The target is SixA, a putative phosphohistidine phosphatase from Calditerrivibrio nitroreducens.

Target sequence: MKVYFIRHAIAMEREEWKDDDLKRPLTKDGIKKFKSFFKKISRSLKKPDLLIASEAERSIATAKIIARIYDIDYKIDNRINPGADIMQYKLLLDEMADNNINSVAIVGHEPDLSNFISFYIAETALSLKLKKGAIVYVKDKVLYGLIQPDLI

Starting antibody Fv, with heavy (HC) and light (LC) chains each numbered sequentially: VH: EVQLVQSGAEVKKPGESLKISCKGSGYTDDDVFIGWVRQMPGKGLEWMGVIYPDESFIRYSPSFQGQVTISADKSISTAYLQWSSLKASDTAMYYCARLNGEYDPGGNVIGLAVWGKGTTVTVSS VL: QSVLTQPPSASGTPGQRVTISCSGSSSNARSIIFYWYQQLPGTAPKLFIYRDDQRASGVPDRFSGSKSGTSASLAISGLRSEDEADYYCAAFDLPKFTLVFGTGTKVTVL

This is the structural model for those sequences.
């Protein structure tokens, strides 16, 4: 199974936001930067069978950009909400594999993504740096790429 | 150079609230884990929990879950440890510590490379 | 939770080798990462060994760490009087994203 692990785009600073953290939005600059970055990447990365966001607005807004570029829908799953542990991600991916999903993109949060990716491909902690908007491409638990927005 | 500056010593009575602070300086990376460690007088080190201030990620040791609150204000590079009602058994040294990017540049493990000098909390009737 | 057990004390004369064990249990040995800390009297702990066997900056090469399964060991070769301190192992458990300290070992230089 191919998995795209995607950290949500640049959001408003947590200290500047006065409402529920799940409602904290992407910045206008964050939307612009991620859209430009993902358009370039989508030329090489094939669209997934399934695109999943958390309940957080910053994840949903990032997924909407991806969904529009690939012309696909997205789903919301609370197992990848901010603060998710390795077991929650594992249950989600096991469900996808059991349903014969060939490829999935997941828009999640740090450090949850780095924790799960490290466990998923290595079963130990890896020194990973996922900037906002970063993409990790994994196929059959093998790392194929880590793509940072500022590298392209 | 990365440094952690902790708030001054506290003398309190049982039942009082307390919030102590840990201010970071000299680091350029916003993705930083801050952990808290208790050391009771003449005893060993005890892990309390960790916060990742950029996101809503907090993990408590089972022994401290529900006993304390860990929080942060990223705008001033400060983490907090808070009690709603102190007990005499909370008398201890409290250290904050963080991962040094030199040893774990990804910041995704809890290797406590940089330590504050500690905050002494004394709770006596 | 796993308990990390260390001997309460260890001693040696100058020039001797001292070894400190750190024993625990875990669901997966690969997902456990060990650290060692030195604590001098009246000071904050200092990182000596990270990621099982790596020396932190400024730590003398007479300090070495090792891992075997779910256990770790710290060795001090060529013991010196300045090595008299408390030593703590710590284990990071990746699946639980938590740290556990060992019980601590007081090293005495005779």
């Amino acid at each position: 199974m191919k998995v795209y692990f995607i950290r949500h785009a640049i959001a408003m600073e947590r200290e500047e936001w006065k409402d529920d953290d799940l409602k904290r939005p992407l910045t206008k600059d964050g939307i612009k930067k991620f859209k430009s970055f993902f358009k370039k990447i989508s030329r090489s990365l094939k669209k997934p069978d399934l695109l999943i966001a958390s309940e957080a607005e910053r994840s949903i807004a990032t997924a909407k950009i991806i969904a529009r570029i690939y012309d696909i829908d997205y789903k919301i799953d609370n197992r990848i909400n901010p603060g998710a542990d390795i077991m929650q991600y594992k249950l989600l991916l096991d469900e996808m594999a059991d349903n014969n999903i060939n490829s999935v993109a997941i828009v999640g949060h740090e450090p949850d993504l780095s924790n799960f990716i490290s466990f998923y491909i290595a079963e130990t902690a890896l020194s990973l740096k996922l900037k906002k908007g970063a993409i990790v491409y994994v196929k059959d638990k093998v790392l194929y790429g880590l793509i940072q927005p500022d590298l392209i | 150079e990365v440094q952690l500056v902790q708030s001054g010593a506290e003398v309190k009575k049982p039942g009082e609230s307390l919030k102590i602070s840990c201010k970071g300086s000299g680091y350029t990376d916003d993705d930083v884990f801050i952990g808290w460690v208790r050391q009771m007088p003449g005893k060993g080190l005890e892990w309390m929990g960790v916060i990742y201030p950029d996101e809503s990620f907090i993990r408590y040791s089972p022994s401290f879950q529900g006993q304390v609150t860990i929080s942060a204000d990223k705008s001033i590079s400060t983490a907090y440890l808070q009690w709603s009602s102190l007990k005499a058994s909370d008398t201890a040294m409290y250290y904050c510590a963080r991962l040094n990017g030199e040893y774990d540049p990804g910041g995704n493990v809890i290797g406590l490379a940089v330590w504050g000098k500690g905050t002494t909390v004394t709770v006596s009737s | 939770q796993s308990v990390l057990t260390q001997p309460p004390s260890a001693s040696g004369t100058p020039g001797q080798r001292v070894t400190i064990s750190c024993s625990g249990s875990s669901s997966n040995a690969r997902s456990i990462i060990f650290y060692w800390y030195q604590q001098l009297p009246g000071t904050a702990p200092k990182l000596f060994i990270y990621r099982d066997d790596q020396r932190a900056s400024g730590v003398p090469d007479r300090f070495s760490g090792s891992k075997s399964g779910t256990s770790a060991s710290l060795a001090i070769s060529g013991l010196r009087s300045e090595d008299e301190a408390d030593y703590y192992c710590a284990a990071f458990d990746l699946p639980k994203f938590t740290l556990v300290f060992g019980t601590g070992t007081k090293v005495t230089v005779l």

All structures and binding effects described here are computed, not measured.

The first variant makes HC Y52V and HC G106N in the starting design, the initial baseline. HC Y52 rests against target E110 and P111, while HC G106 grazes target L128 and K129. The pair is likely to be highly detrimental to binding. No reliable pose emerges, possibly because valine cannot fill the ring's space.

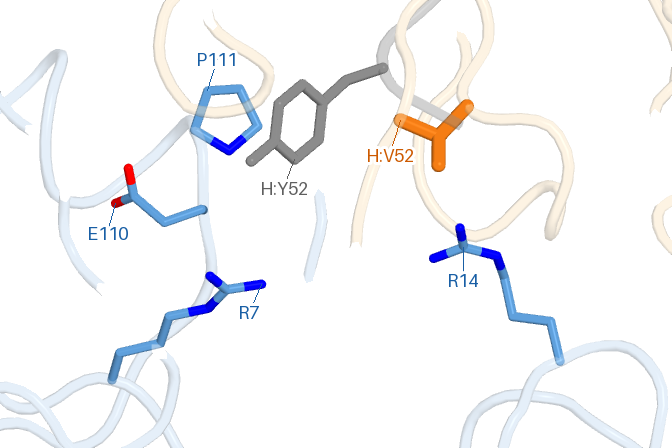
HC Y52V, with the old side chain gray, the new one orange, and target R7, R14, E110 and P111 blue. Throughout, dashed lines are the polar contacts of just the one model drawn; a bond that most other predictions lack is treated as absent in the text.

The second variant combines HC F57V, LC R51L and LC L94Y. The original phenylalanine lies on target G83 and P111, the arginine hydrogen-bonds to target A125 and S127, and the leucine contacts target I86, N115, S118, F119 and T124. Predicted binding deteriorates sharply. The new contacts are uncertain, but lost packing, lost hydrogen bonds or crowding by tyrosine could contribute.

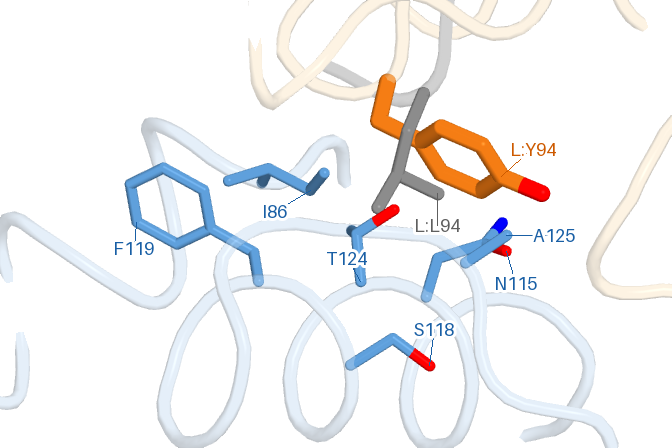
LC L94Y with target I86, N115, S118, F119 and T124.

Next come HC E55I, LC R51N and LC L94T. Besides revisiting those LC sites, this replaces a glutamate that forms salt bridges with target R7 and R58 and hydrogen-bonds to target H8. Interaction is expected to be strongly disfavoured. No dependable pose results, and removing an acid from this basic patch is one plausible cause.

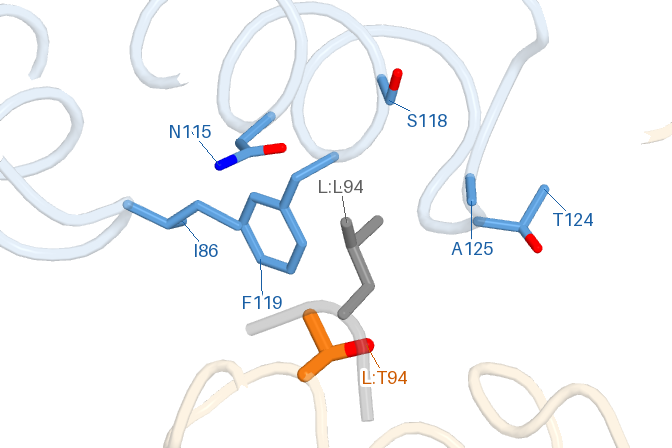
LC L94T overlaid on the baseline pose, with target I86, F119 and T124.

The fourth variant carries HC S56L, LC R51H and LC P95V. The serine hydrogen-bonds to target R14 and D21, the arginine to target A125 and S127, and the proline meets target F119. Computed affinity turns out higher, and this becomes the baseline. HC L56 packs against target R14 and D21, LC V95 retains the proline's contact, and LC H51 only brushes target S127. New hydrogen bonds join HC P53 to target R14 and HC D104 to target S127, though HC E55 loses target R7. Leucine's larger surface may help, but its effect is not isolated.

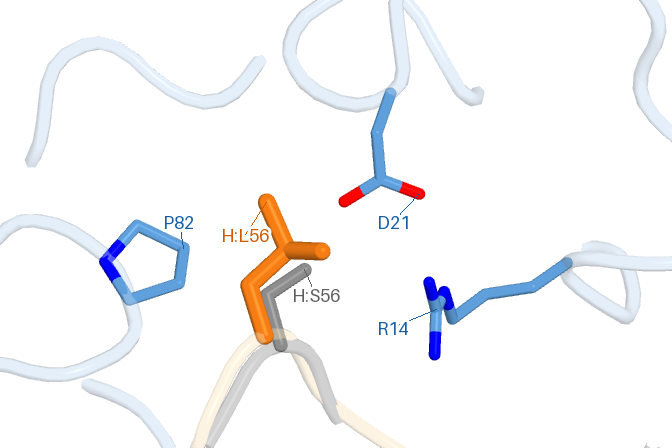
HC S56L with target R14, D21 and P82.

HC Y52F, HC P105Y and LC L94E follow. HC Y52 now also hydrogen-bonds to target R7, HC P105 skims target K129, and LC L94 lies against target I86, S118, F119 and T124. This binder is predicted to underperform the baseline by far. Its placement is unresolved, but a charge on that partly hydrophobic patch may be costly, as may losing the tyrosine hydroxyl.

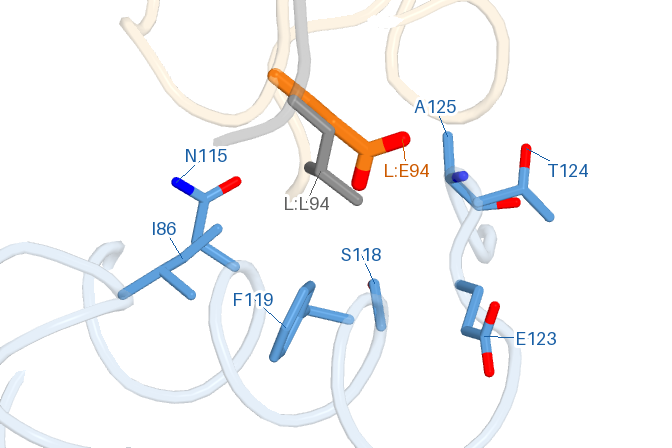
LC L94E with target I86, F119, E123 and T124.

The sixth variant introduces HC D31L, HC Y52K and HC Y103I. HC D31 pairs with target R7 and K129, HC Y52 contacts target R7, E110 and P111, and HC Y103 grazes target S127. The set is likely to be very detrimental to binding. No clear pose forms, perhaps because removing an acid and adding lysine suits these basic neighbours poorly.

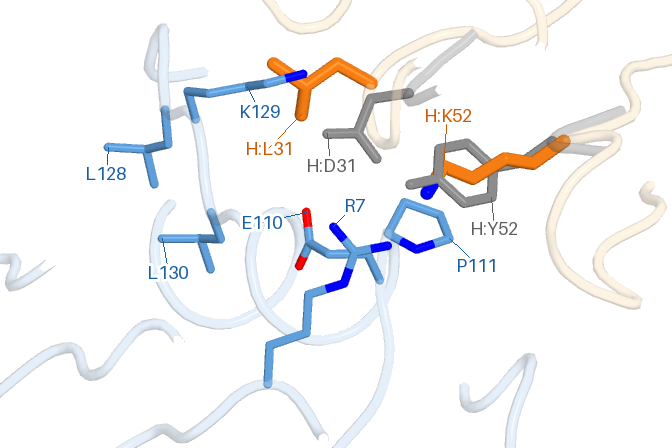
HC D31L and HC Y52K overlaid on the baseline pose, with target R7, E110, P111 and K129.

HC D30S and HC N108P replace an aspartate paired with target K132 and an asparagine hydrogen-bonded to target S118 and L126. Modelled binding holds about steady, and the baseline is retained. HC S30 makes no lasting contact, while HC P108 sits against target S114, N115 and A125. The lost polar contacts are either dispensable or, possibly, offset by this packing.

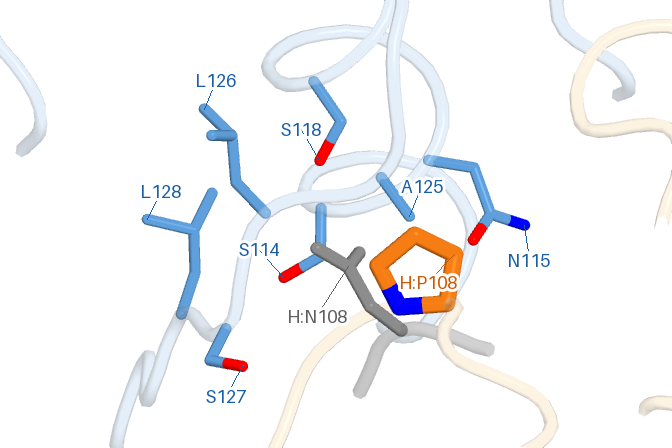
HC N108P with target S114, N115, S118, A125 and L126.

The eighth variant comprises HC P53F, HC D54A and LC I33P. The original proline's backbone hydrogen-bonds to target R14, the aspartate bridges target R7 and K132, and the isoleucine touches target A125. Interaction is predicted to be heavily disfavoured. Without a reliable pose, lost charge pairing and altered loop shapes remain only candidate explanations.

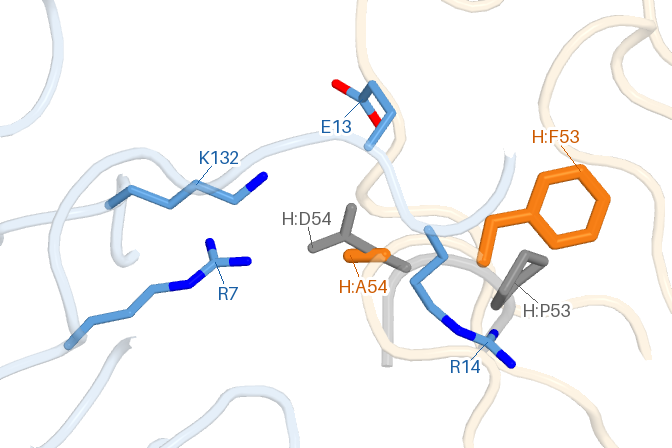
HC D54A and HC P53F overlaid on the baseline pose, with target R7, E13, R14 and K132.

LC S31Y, LC Q54K and LC L94M come next. The serine brushes target E123, the glutamine has no stable contact, and the leucine covers target I86, S118, F119 and T124. Predicted affinity turns out higher, and all three substitutions enter the baseline. LC Y31 and LC M94 both pack against target F119, which LC V95 releases. The methionine also meets target T124 and makes a backbone hydrogen bond to target N115, while LC K54 remains unengaged. An aromatic ring beside a flexible nonpolar chain may fit this patch better.

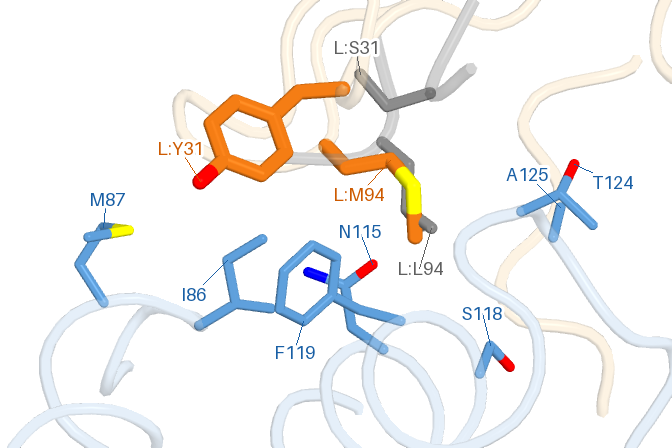
LC L94M and LC S31Y with target I86, N115, F119 and T124.

The tenth variant pairs HC D54P with HC N108T. The aspartate bridges target R7 and K132, and the asparagine contacts target S114, N115, S118 and L126. This binder is expected to underperform the baseline. HC P54 only skims target R14 and R24, and HC T108 keeps just the hydrogen bond to the target L126 backbone. Since the variant containing HC N108P is tolerated, the lost salt bridges seem the likelier cause.

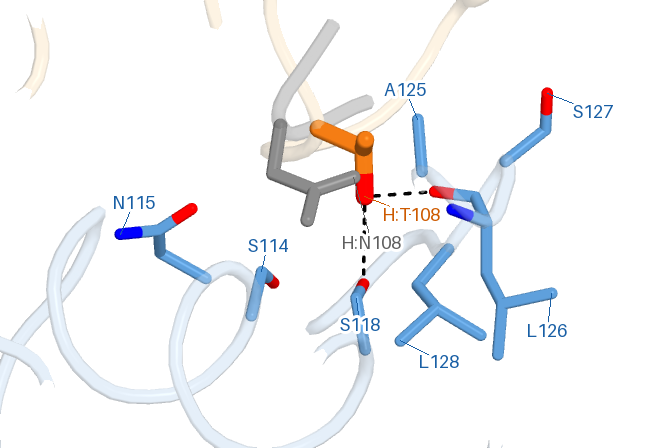
HC N108T with target S114, N115, S118 and L126.

HC R59F, LC R30S and LC I33T form the next variant. HC R59 hydrogen-bonds to the target G83 backbone, LC R30 pairs with target E123 and touches target F119, and LC I33 meets target A125. The combination is likely to be severely detrimental to binding. No trustworthy pose is found, perhaps because neither arginine's polar contact is readily reproduced by its replacement.

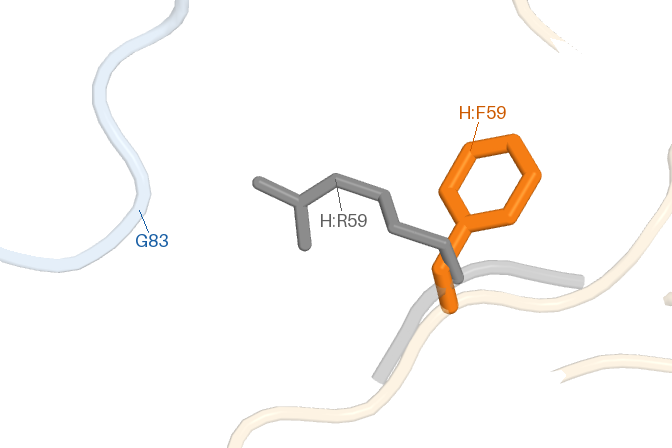
HC R59F overlaid on the baseline pose, with target G83.

The twelfth variant makes HC Y52E, HC V109Y and LC H51L. The original tyrosine rests on target E110 and P111, the valine grazes target A125 and L126, and the histidine contacts target A125. Computed binding deteriorates greatly. The geometry is uncertain, but glutamate gives up ring packing and could repel target E110.

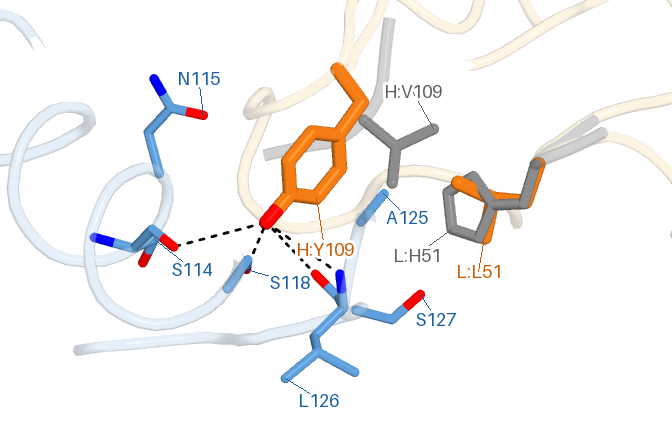
HC V109Y and LC H51L with target A125, L126 and S127.

HC F57H, HC G107R and LC V95T alter a phenylalanine on target G83 and P111, a glycine skimming target L128 and a valine now on target M87. Interaction is expected to be strongly disfavoured. HC H57 keeps both partners, while HC R107 only brushes target S127 and L128, and LC T95 target D85 and I86. These modest changes do not explain so large a drop, though greater polarity at two packing sites may contribute.

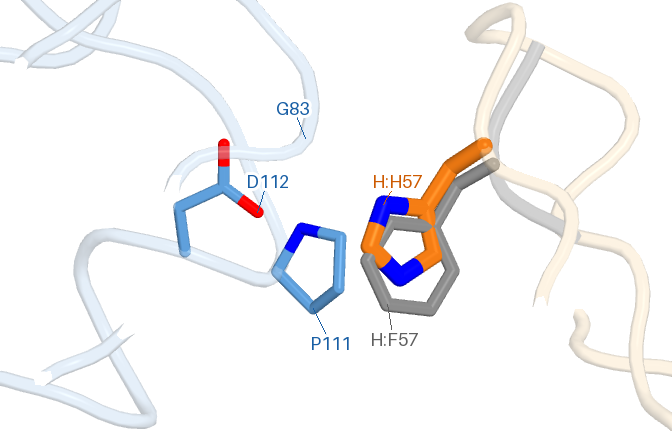
HC F57H with target G83, P111 and D112.

The fourteenth variant contains HC D31Q, HC Y52K and HC G106W. The aspartate bridges target R7 and K129, the tyrosine covers target E110 and P111, and the glycine lightly touches target E110, L128 and K129. Modelled affinity turns out far lower. No settled pose appears, which may reflect poorer charge matching or too little room for tryptophan.

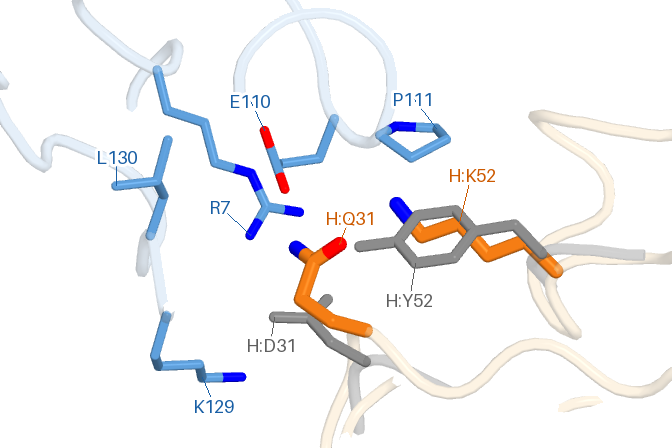
HC D31Q and HC Y52K overlaid on the baseline pose, with target R7, E110, P111 and K129.

HC L99N and HC Y103D change two CDR-H3 residues without persistent target contacts. This binder is predicted to outbind the baseline and replaces it. Neither new residue engages the target steadily, although LC I33 gains packing against target T124 and LC M94 against target S118. Direct contacts do not explain the gain, which might arise from loop conformation.

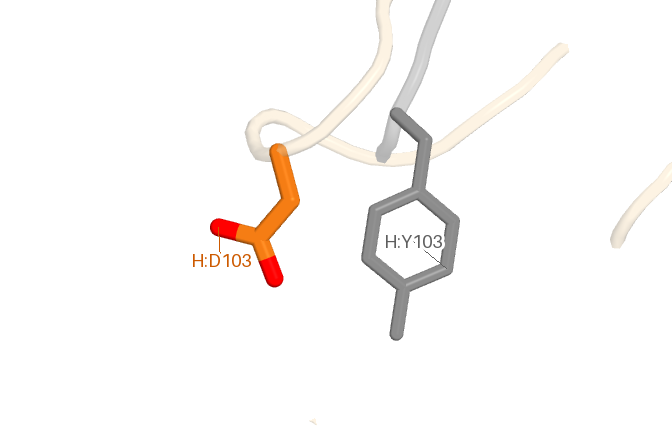
HC Y103D, with no target residue near enough to draw.

LC R30Y and LC H51G replace an arginine paired with target E123 and a histidine lying on target A125. The substitutions are likely to be detrimental to binding and are not kept. LC Y30 merely grazes target E123 and LC G51 has no stable contact, suggesting that the salt bridge, the packing or both matter.

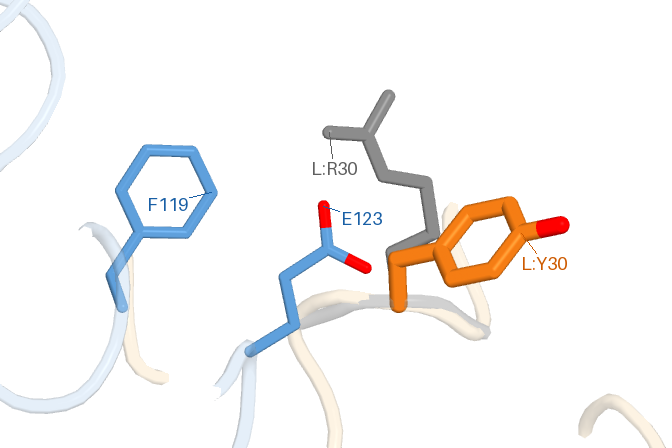
LC R30Y with target F119 and E123.

The best design carries HC S56L, L99N and Y103D together with LC S31Y, R51H, Q54K, L94M and P95V. Its interface is confidently modelled, and it is predicted to bind far better than the start.

Final sequence: VH: EVQLVQSGAEVKKPGESLKISCKGSGYTDDDVFIGWVRQMPGKGLEWMGVIYPDELFIRYSPSFQGQVTISADKSISTAYLQWSSLKASDTAMYYCARNNGEDDPGGNVIGLAVWGKGTTVTVSS VL: QSVLTQPPSASGTPGQRVTISCSGSSSNARYIIFYWYQQLPGTAPKLFIYHDDKRASGVPDRFSGSKSGTSASLAISGLRSEDEADYYCAAFDMVKFTLVFGTGTKVTVL

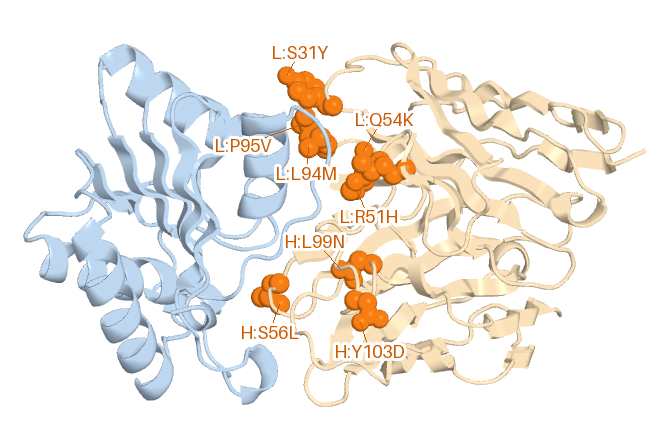
The final complex, with the target pale blue, the binder pale orange and the changed side chains as orange spheres.

Because every variant combines substitutions, individual preferences are inferences. The predictions favour acids at HC 31, 54 and 55, facing target R7, R24, R58, K129 and K132. They also favour tyrosine at HC 52 and phenylalanine at HC 57 around target P111, leucine at HC 56 against target R14 and D21, and arginine at HC 59 for the target G83 backbone. Around target F119 to A125, they favour arginine at LC 30, tyrosine at LC 31, methionine at LC 94, and isoleucine and histidine for packing at LC 33 and 51. They weigh against neutralising those three acids, replacing the two HC aromatics, or placing polar, charged or bulky aromatic side chains at LC 94.